A nanobody against a Pseudomonas DUF4288 domain-containing protein

The surface covered by the binder, on a DUF4288 domain-containing protein from Pseudomonas, had two neighbouring parts. One was a largely hydrophobic patch where strands met a helix. The other was an exposed strand edge flanked by loops bearing acidic residues. The starting nanobody laid its CDR1 loop on the first, and its CDR3 loop and adjoining framework along the second.

Target sequence: MNWYAAHIVMQIVLTGRNDVIAWENVVLLHAPNDEDAYSKADAIGHLSEGDSGGTMEWDGSPARMVYRGTRRLASISSPSDVNNNPSDGCEVTYMQLEFDNEEALKGFMNGDGRANLLE

Starting nanobody: QVQLVESGGGSAQPGGSLRLSCAVSGSIFNINYVGWFRQAPGKQRELVARIYVADGSTNYADSVKGRFTISRDNGWNTVYLQSNSLKPEDSAVYYCNVGLGSYGSKHTLSYWGQGTQVTVSS

Numbering runs sequentially along each chain and follows no antibody scheme. All structures and outcomes were computed, and none was measured in a laboratory. Each candidate was made from, and compared with, the best design so far, called the parent sequence.

1. Under the substitutions serine 27 to tyrosine, phenylalanine 29 to lysine and leucine 109 to asparagine, predicted affinity went down. In the parent, Ser27 hydrogen-bonded to the target's helix at Leu47 and Ser48, Phe29 lay among target Ile8, Met10, Trp23, Val27 and Ile44, and Leu109 touched target Ile12, Trp23, Met56 and Trp58. The candidate could not be placed reliably. Polar groups at two hydrophobic sites were a plausible cause, although no single substitution could be blamed.

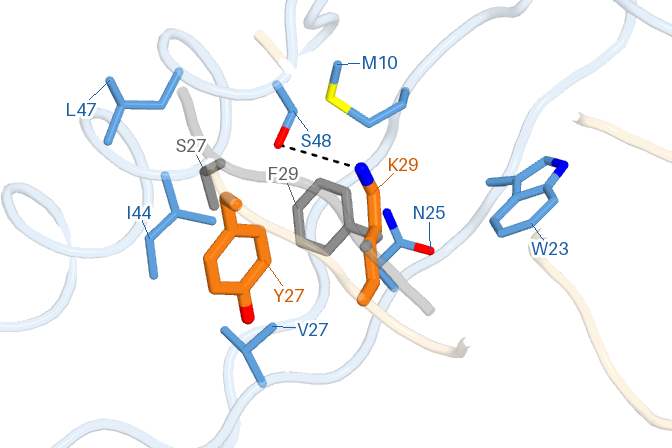
Phenylalanine 29 to lysine and serine 27 to tyrosine near target Trp23, Ile44 and Leu47, with old side chains gray, new ones orange and target residues blue. The close-ups each come from a single predicted structure, whose polar contacts are dashed; only those that persist from model to model count as bonds in the text.

2. With phenylalanine 29 to tyrosine, the complex was predicted to be about as stable as before. The hydroxylated ring left the hydrophobic patch and only grazed target Ile44. Two backbone hydrogen bonds near the helix disappeared, while binder Val2 and Trp112 formed others with target Ser52 and Thr55, perhaps in compensation. The parent was kept.

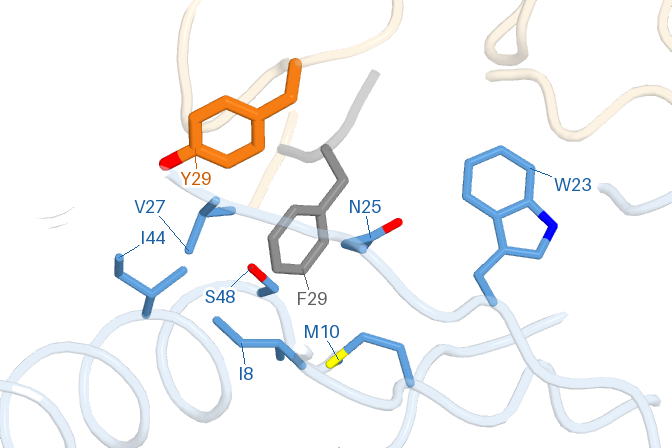
Phenylalanine 29 to tyrosine, with target Met10, Trp23 and Ile44.

3. With serine 27 to tyrosine, phenylalanine 29 to arginine and leucine 109 to tyrosine in place, the target was predicted to be engaged less well than by the parent. Again no dependable binding orientation emerged. A charge on the hydrophobic patch or crowding by either new ring could have been responsible.

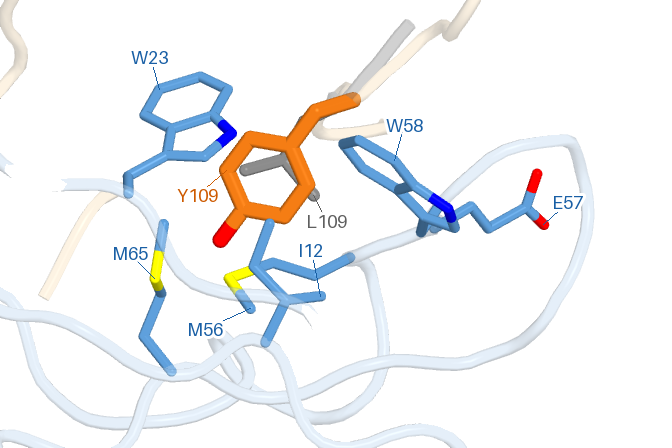
Leucine 109 to tyrosine, with target Ile12, Trp23, Met56 and Trp58.

4. Under tyrosine 111 to tryptophan, predicted affinity rose. This CDR3 tyrosine had rested on target Ser52 and Met56, whereas the larger indole covered Gly50, Thr55, Met56 and Met65. Flexible, nonpolar methionines suit a broad aromatic face, which probably explained the gain. Binder Arg45 also formed a salt bridge with target Glu57, and binder Trp112 paired backbones with target Thr55. This candidate became the parent sequence.

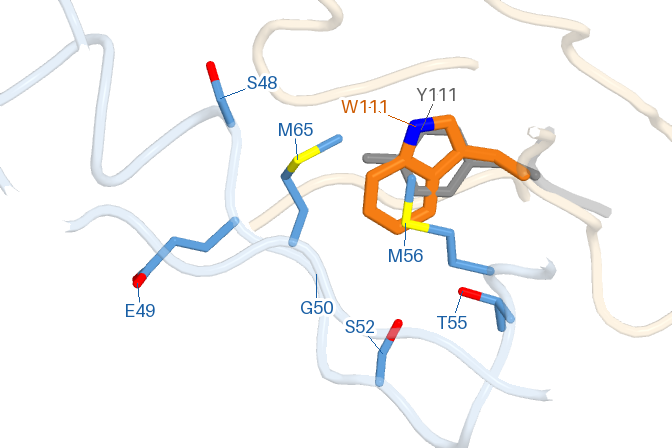
Tyrosine 111 to tryptophan, with target Gly50, Thr55, Met56 and Met65.

5. Once the binder acquired serine 110 to glycine, the modelled complex was less stable. This CDR3 position kept its backbone hydrogen bond to target Glu57, but nearby binder Trp112 lost its bonds to target Thr55 and Glu57, despite gaining one to Ser52. Glycine's flexibility may have loosened the strand pairing in this parent, which was retained.

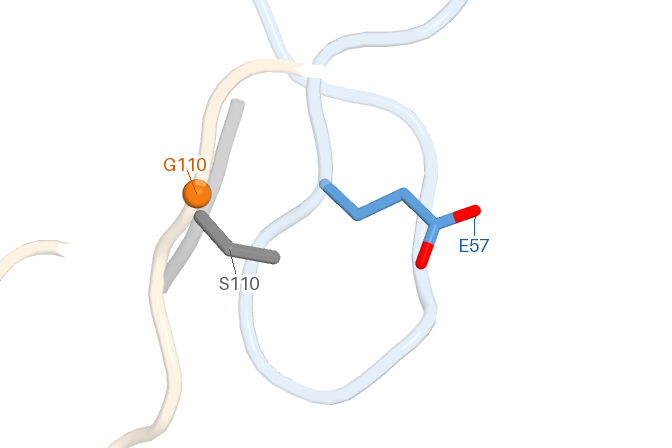
Serine 110 to glycine, with target Glu57.

6. With leucine 109 to valine in place, the target was predicted to be engaged about as well as by the parent. The shorter side chain still met target Trp23 and Trp58 but no longer reached Ile12 or Met56, suggesting that the tryptophans were its important partners. Binder Phe29 and Asn30 also drew away from target Trp23. The substitution was not adopted.

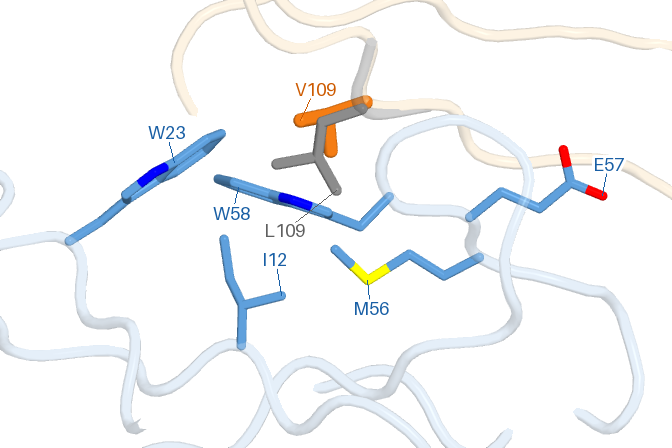
Leucine 109 to valine, with target Ile12, Trp23, Met56 and Trp58.

7. Under phenylalanine 29 to leucine, predicted affinity held steady. Leucine gave up the ring's contacts with target Ile8, Met10 and Trp23 while keeping Asn25, Ile44 and Ser48. An aromatic ring was apparently unnecessary here, and the parent stood.

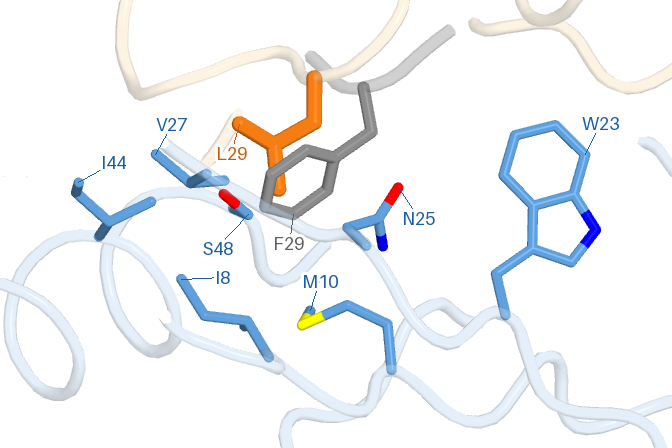
Phenylalanine 29 to leucine, with target Met10, Asn25, Ile44 and Ser48.

8. When the binder took on threonine 108 to asparagine, the computed stability of the complex was essentially unchanged. Both residues held target Asp59 through their main chain, which likely made these small polar side chains interchangeable. Thr108 stayed in the parent.

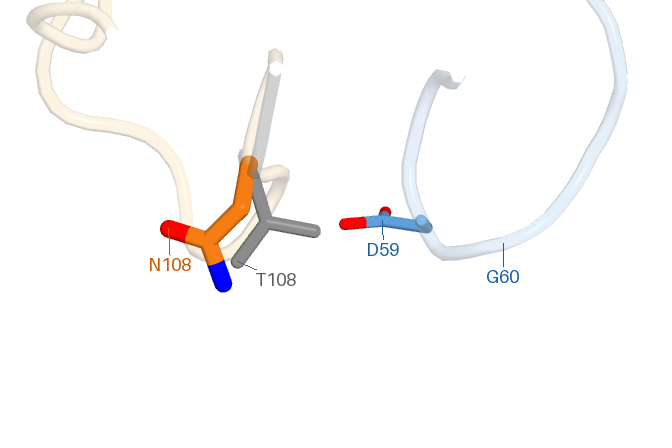
Threonine 108 to asparagine, with target Asp59 and Gly60.

9. With serine 27 to arginine, phenylalanine 29 to leucine and serine 110 to glycine in place, the target was predicted to be engaged better than by the parent. Arg27 preserved the hydrogen bonds to target Leu47 and Ser48 and extended to Ile44, which binder Leu29 also touched. Gly110 still paired with target Glu57. Alone, Leu29 had been neutral and Gly110 unfavorable, so Arg27 or an interplay among the three probably supplied the gain. All three were carried forward.

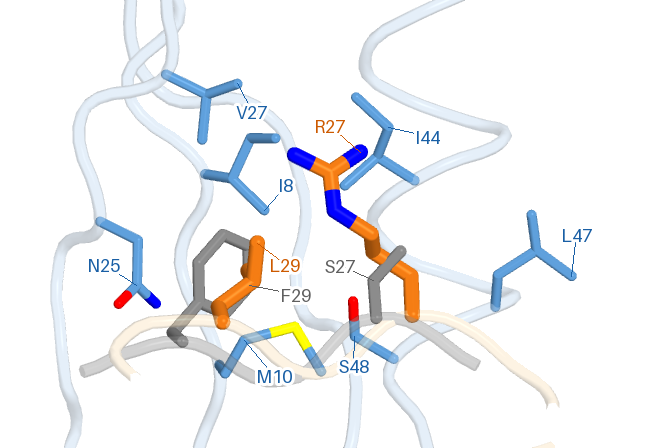
Phenylalanine 29 to leucine and serine 27 to arginine, with target Asn25, Ile44, Leu47 and Ser48.

10. Under glycine 26 to glutamine, predicted affinity fell sharply. Either residue merely brushed target Leu47, but the effects spread: binder Val2 lost its hold on target Ser48 and Glu49, and binder Arg27 left target Ile44. New contacts around CDR3 did not make up for this. Glycine can adopt backbone angles that other residues resist, and CDR1 may have depended on that freedom. Gly26 was kept.

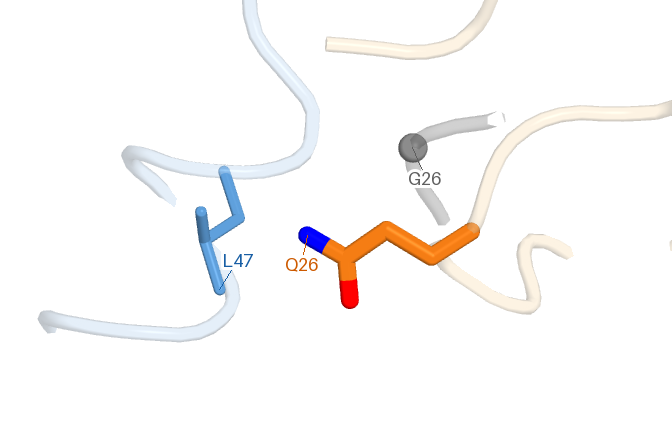
Glycine 26 to glutamine beside target Leu47, with the old binder laid onto the new pose.

11. After the binder acquired asparagine 30 to leucine, the complex was expected to be less stable. This CDR1 asparagine had leaned on target Trp23 and hydrogen-bonded to Asn25. Leucine, similar in size but lacking the amide, did neither, and binder Leu29 slipped off target Ile44. A polar group seemed to suit this spot, and Asn30 remained.

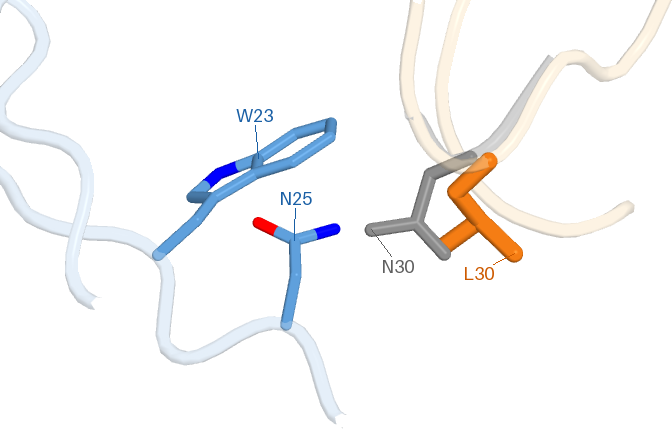
Asparagine 30 to leucine, with target Trp23 and Asn25.

12. With arginine 27 to lysine in place, modelled engagement of the target matched that of the parent. Lysine kept the packing against target Leu47 and the backbone hydrogen bonds to the helix, but missed Ile44. Neither that contact nor arginine's guanidinium group appeared essential. The parent was unchanged.

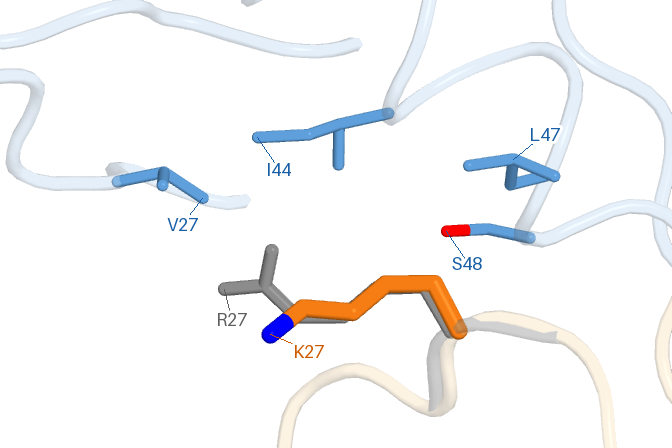
Arginine 27 to lysine, with target Ile44, Leu47 and Ser48.

13. Under leucine 29 to threonine, glycine 101 to isoleucine and threonine 108 to lysine, predicted affinity declined. Thr29 no longer reached target Ile44 or Ser48, and binder Arg27 and Asn30 each lost a hydrogen bond. In CDR3, Ile101 stayed at the fringe of target Trp23, as glycine had, and Lys108 kept the backbone bonds to target Asp59. The contacts pointed toward the short, polar threonine, though it was not tested alone. The candidate was set aside.

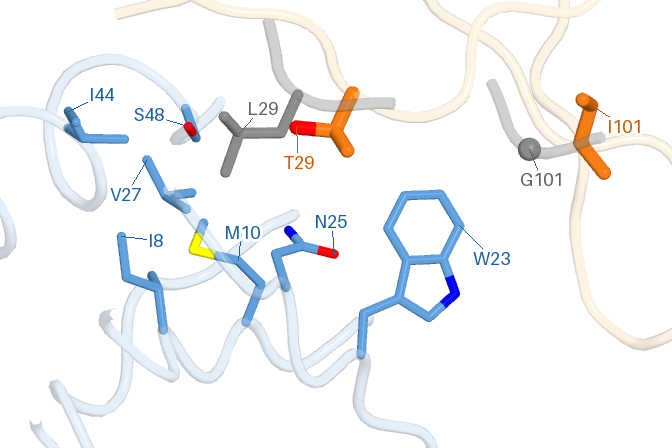
Leucine 29 to threonine and glycine 101 to isoleucine, with target Trp23, Asn25, Ile44 and Ser48.

14. When the current parent acquired leucine 109 to valine, the complex was predicted to be more stable. As in candidate 6, valine retained target Trp23 and Trp58 and relinquished Ile12 and Met56, so the contacts did not explain the gain. Valine's preference for extended backbones may have counted for more beside the binder's flexible Gly110. This candidate became the parent sequence.

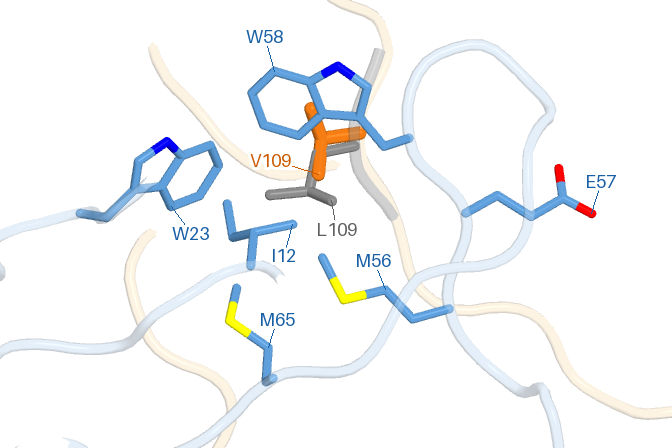
Leucine 109 to valine, with target Trp23, Met56, Trp58 and Met65.

15. With serine 57 to aspartate, threonine 58 to serine and glycine 104 to asparagine in place, the target was predicted to be engaged as well as before. These binder positions, two in CDR2 and one in CDR3, made no lasting contact with the target before or after, which probably accounted for their tolerance. None of the substitutions was kept.

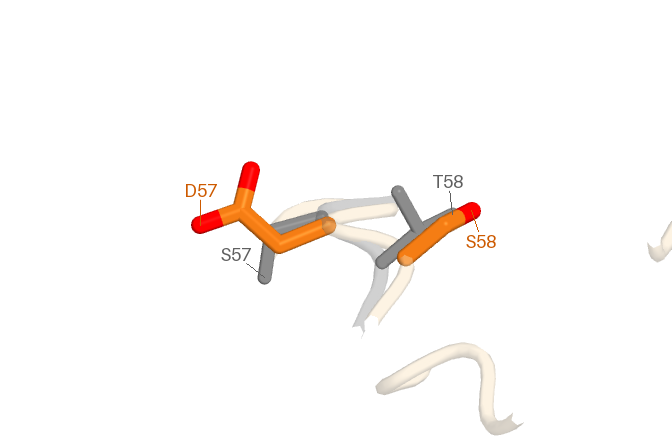
Serine 57 to aspartate and threonine 58 to serine, with no target residue near enough to draw.

16. Under leucine 29 to valine, computed affinity dropped. Valine still touched target Asn25 but fell short of Ile44 and Ser48. Since it was also hydrophobic, the difference seemed to lie in reach. Leu29 was retained.

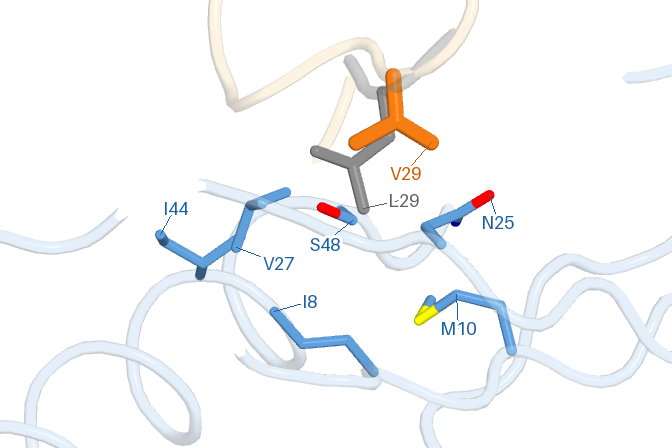
Leucine 29 to valine, with target Asn25, Ile44 and Ser48.

17. Once the binder carried threonine 58 to serine, tyrosine 103 to arginine and glycine 104 to asparagine, the modelled complex was about as stable as before. Old and new residues alike stayed clear of steady contact, so the added positive charge evidently found no partner on the acidic target. The parent stood.

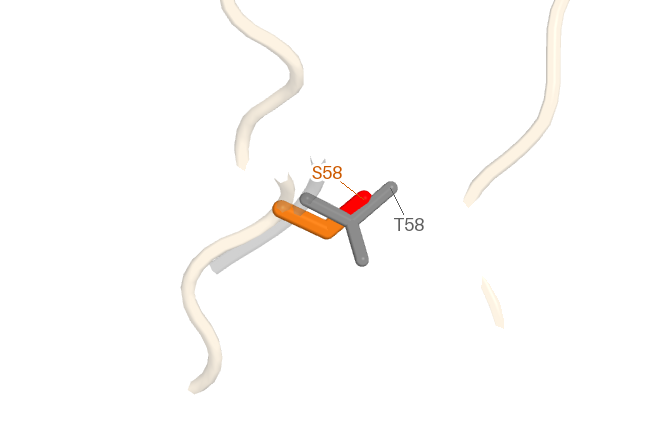
Threonine 58 to serine, with no target residue near enough to draw.

18. With leucine 29 to alanine in place, the target was predicted to be engaged less well than by the parent. Like valine, alanine kept only target Asn25 and lost Ile44 and Ser48, consistent with a need for length at this position. The substitution was not adopted.

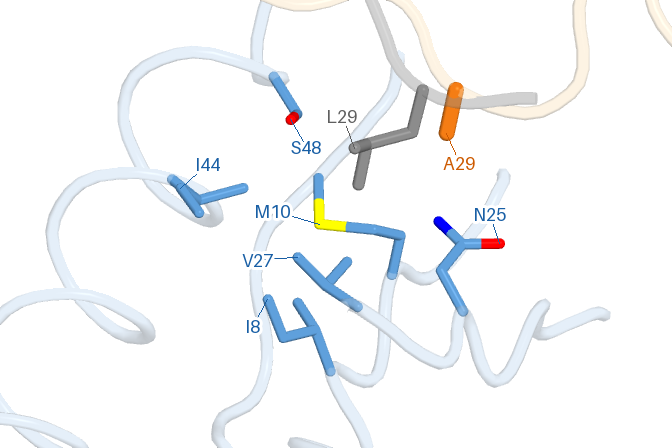
Leucine 29 to alanine, with target Asn25, Ile44 and Ser48.

The best design was candidate 14, which differed from the start by Arg27, Leu29, Val109, Gly110 and Trp111. It was predicted to bind far better than the starting nanobody, with moderate confidence in the modelled interface.

Final nanobody: QVQLVESGGGSAQPGGSLRLSCAVSGRILNINYVGWFRQAPGKQRELVARIYVADGSTNYADSVKGRFTISRDNGWNTVYLQSNSLKPEDSAVYYCNVGLGSYGSKHTVGWWGQGTQVTVSS

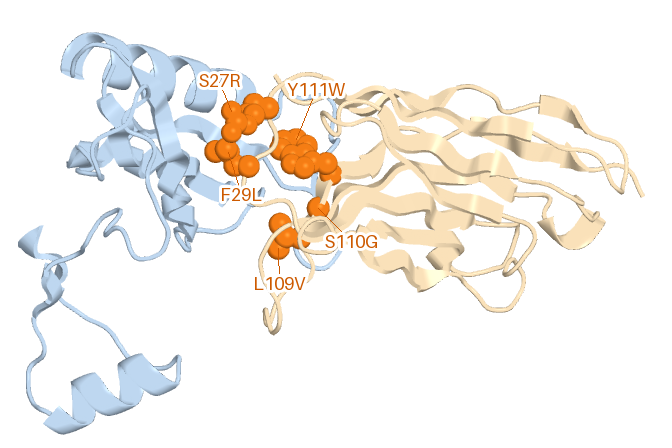
The final complex, with the target pale blue, the binder pale orange and side chains that differ from the start as orange spheres.

At the target's helix and hydrophobic patch, the predictions favored glycine at binder position 26, a long basic residue at 27 against target Leu47, and asparagine at 30 beside target Trp23 and Asn25. Binder position 29 was best filled by a sizeable uncharged side chain: leucine and phenylalanine served, and tyrosine was tolerated with fewer contacts.

Along the target's strand edge, they favored backbone pairing of binder positions 108, 110 and 112 with target Asp59, Glu57 and Thr55. This was supported by a compact aliphatic residue at 109 against target Trp23 and Trp58, and by tryptophan at 111 over target Met56 and Met65. Glycine at 110 was favored only in combination with other substitutions.

The changes to avoid, by these predictions, were glutamine in place of Gly26, a short side chain at 29 and leucine in place of Asn30. Combinations that put a charge at 29 alongside substitutions at 27 and 109 also fared badly, and substitutions away from the interface offered no predicted gain.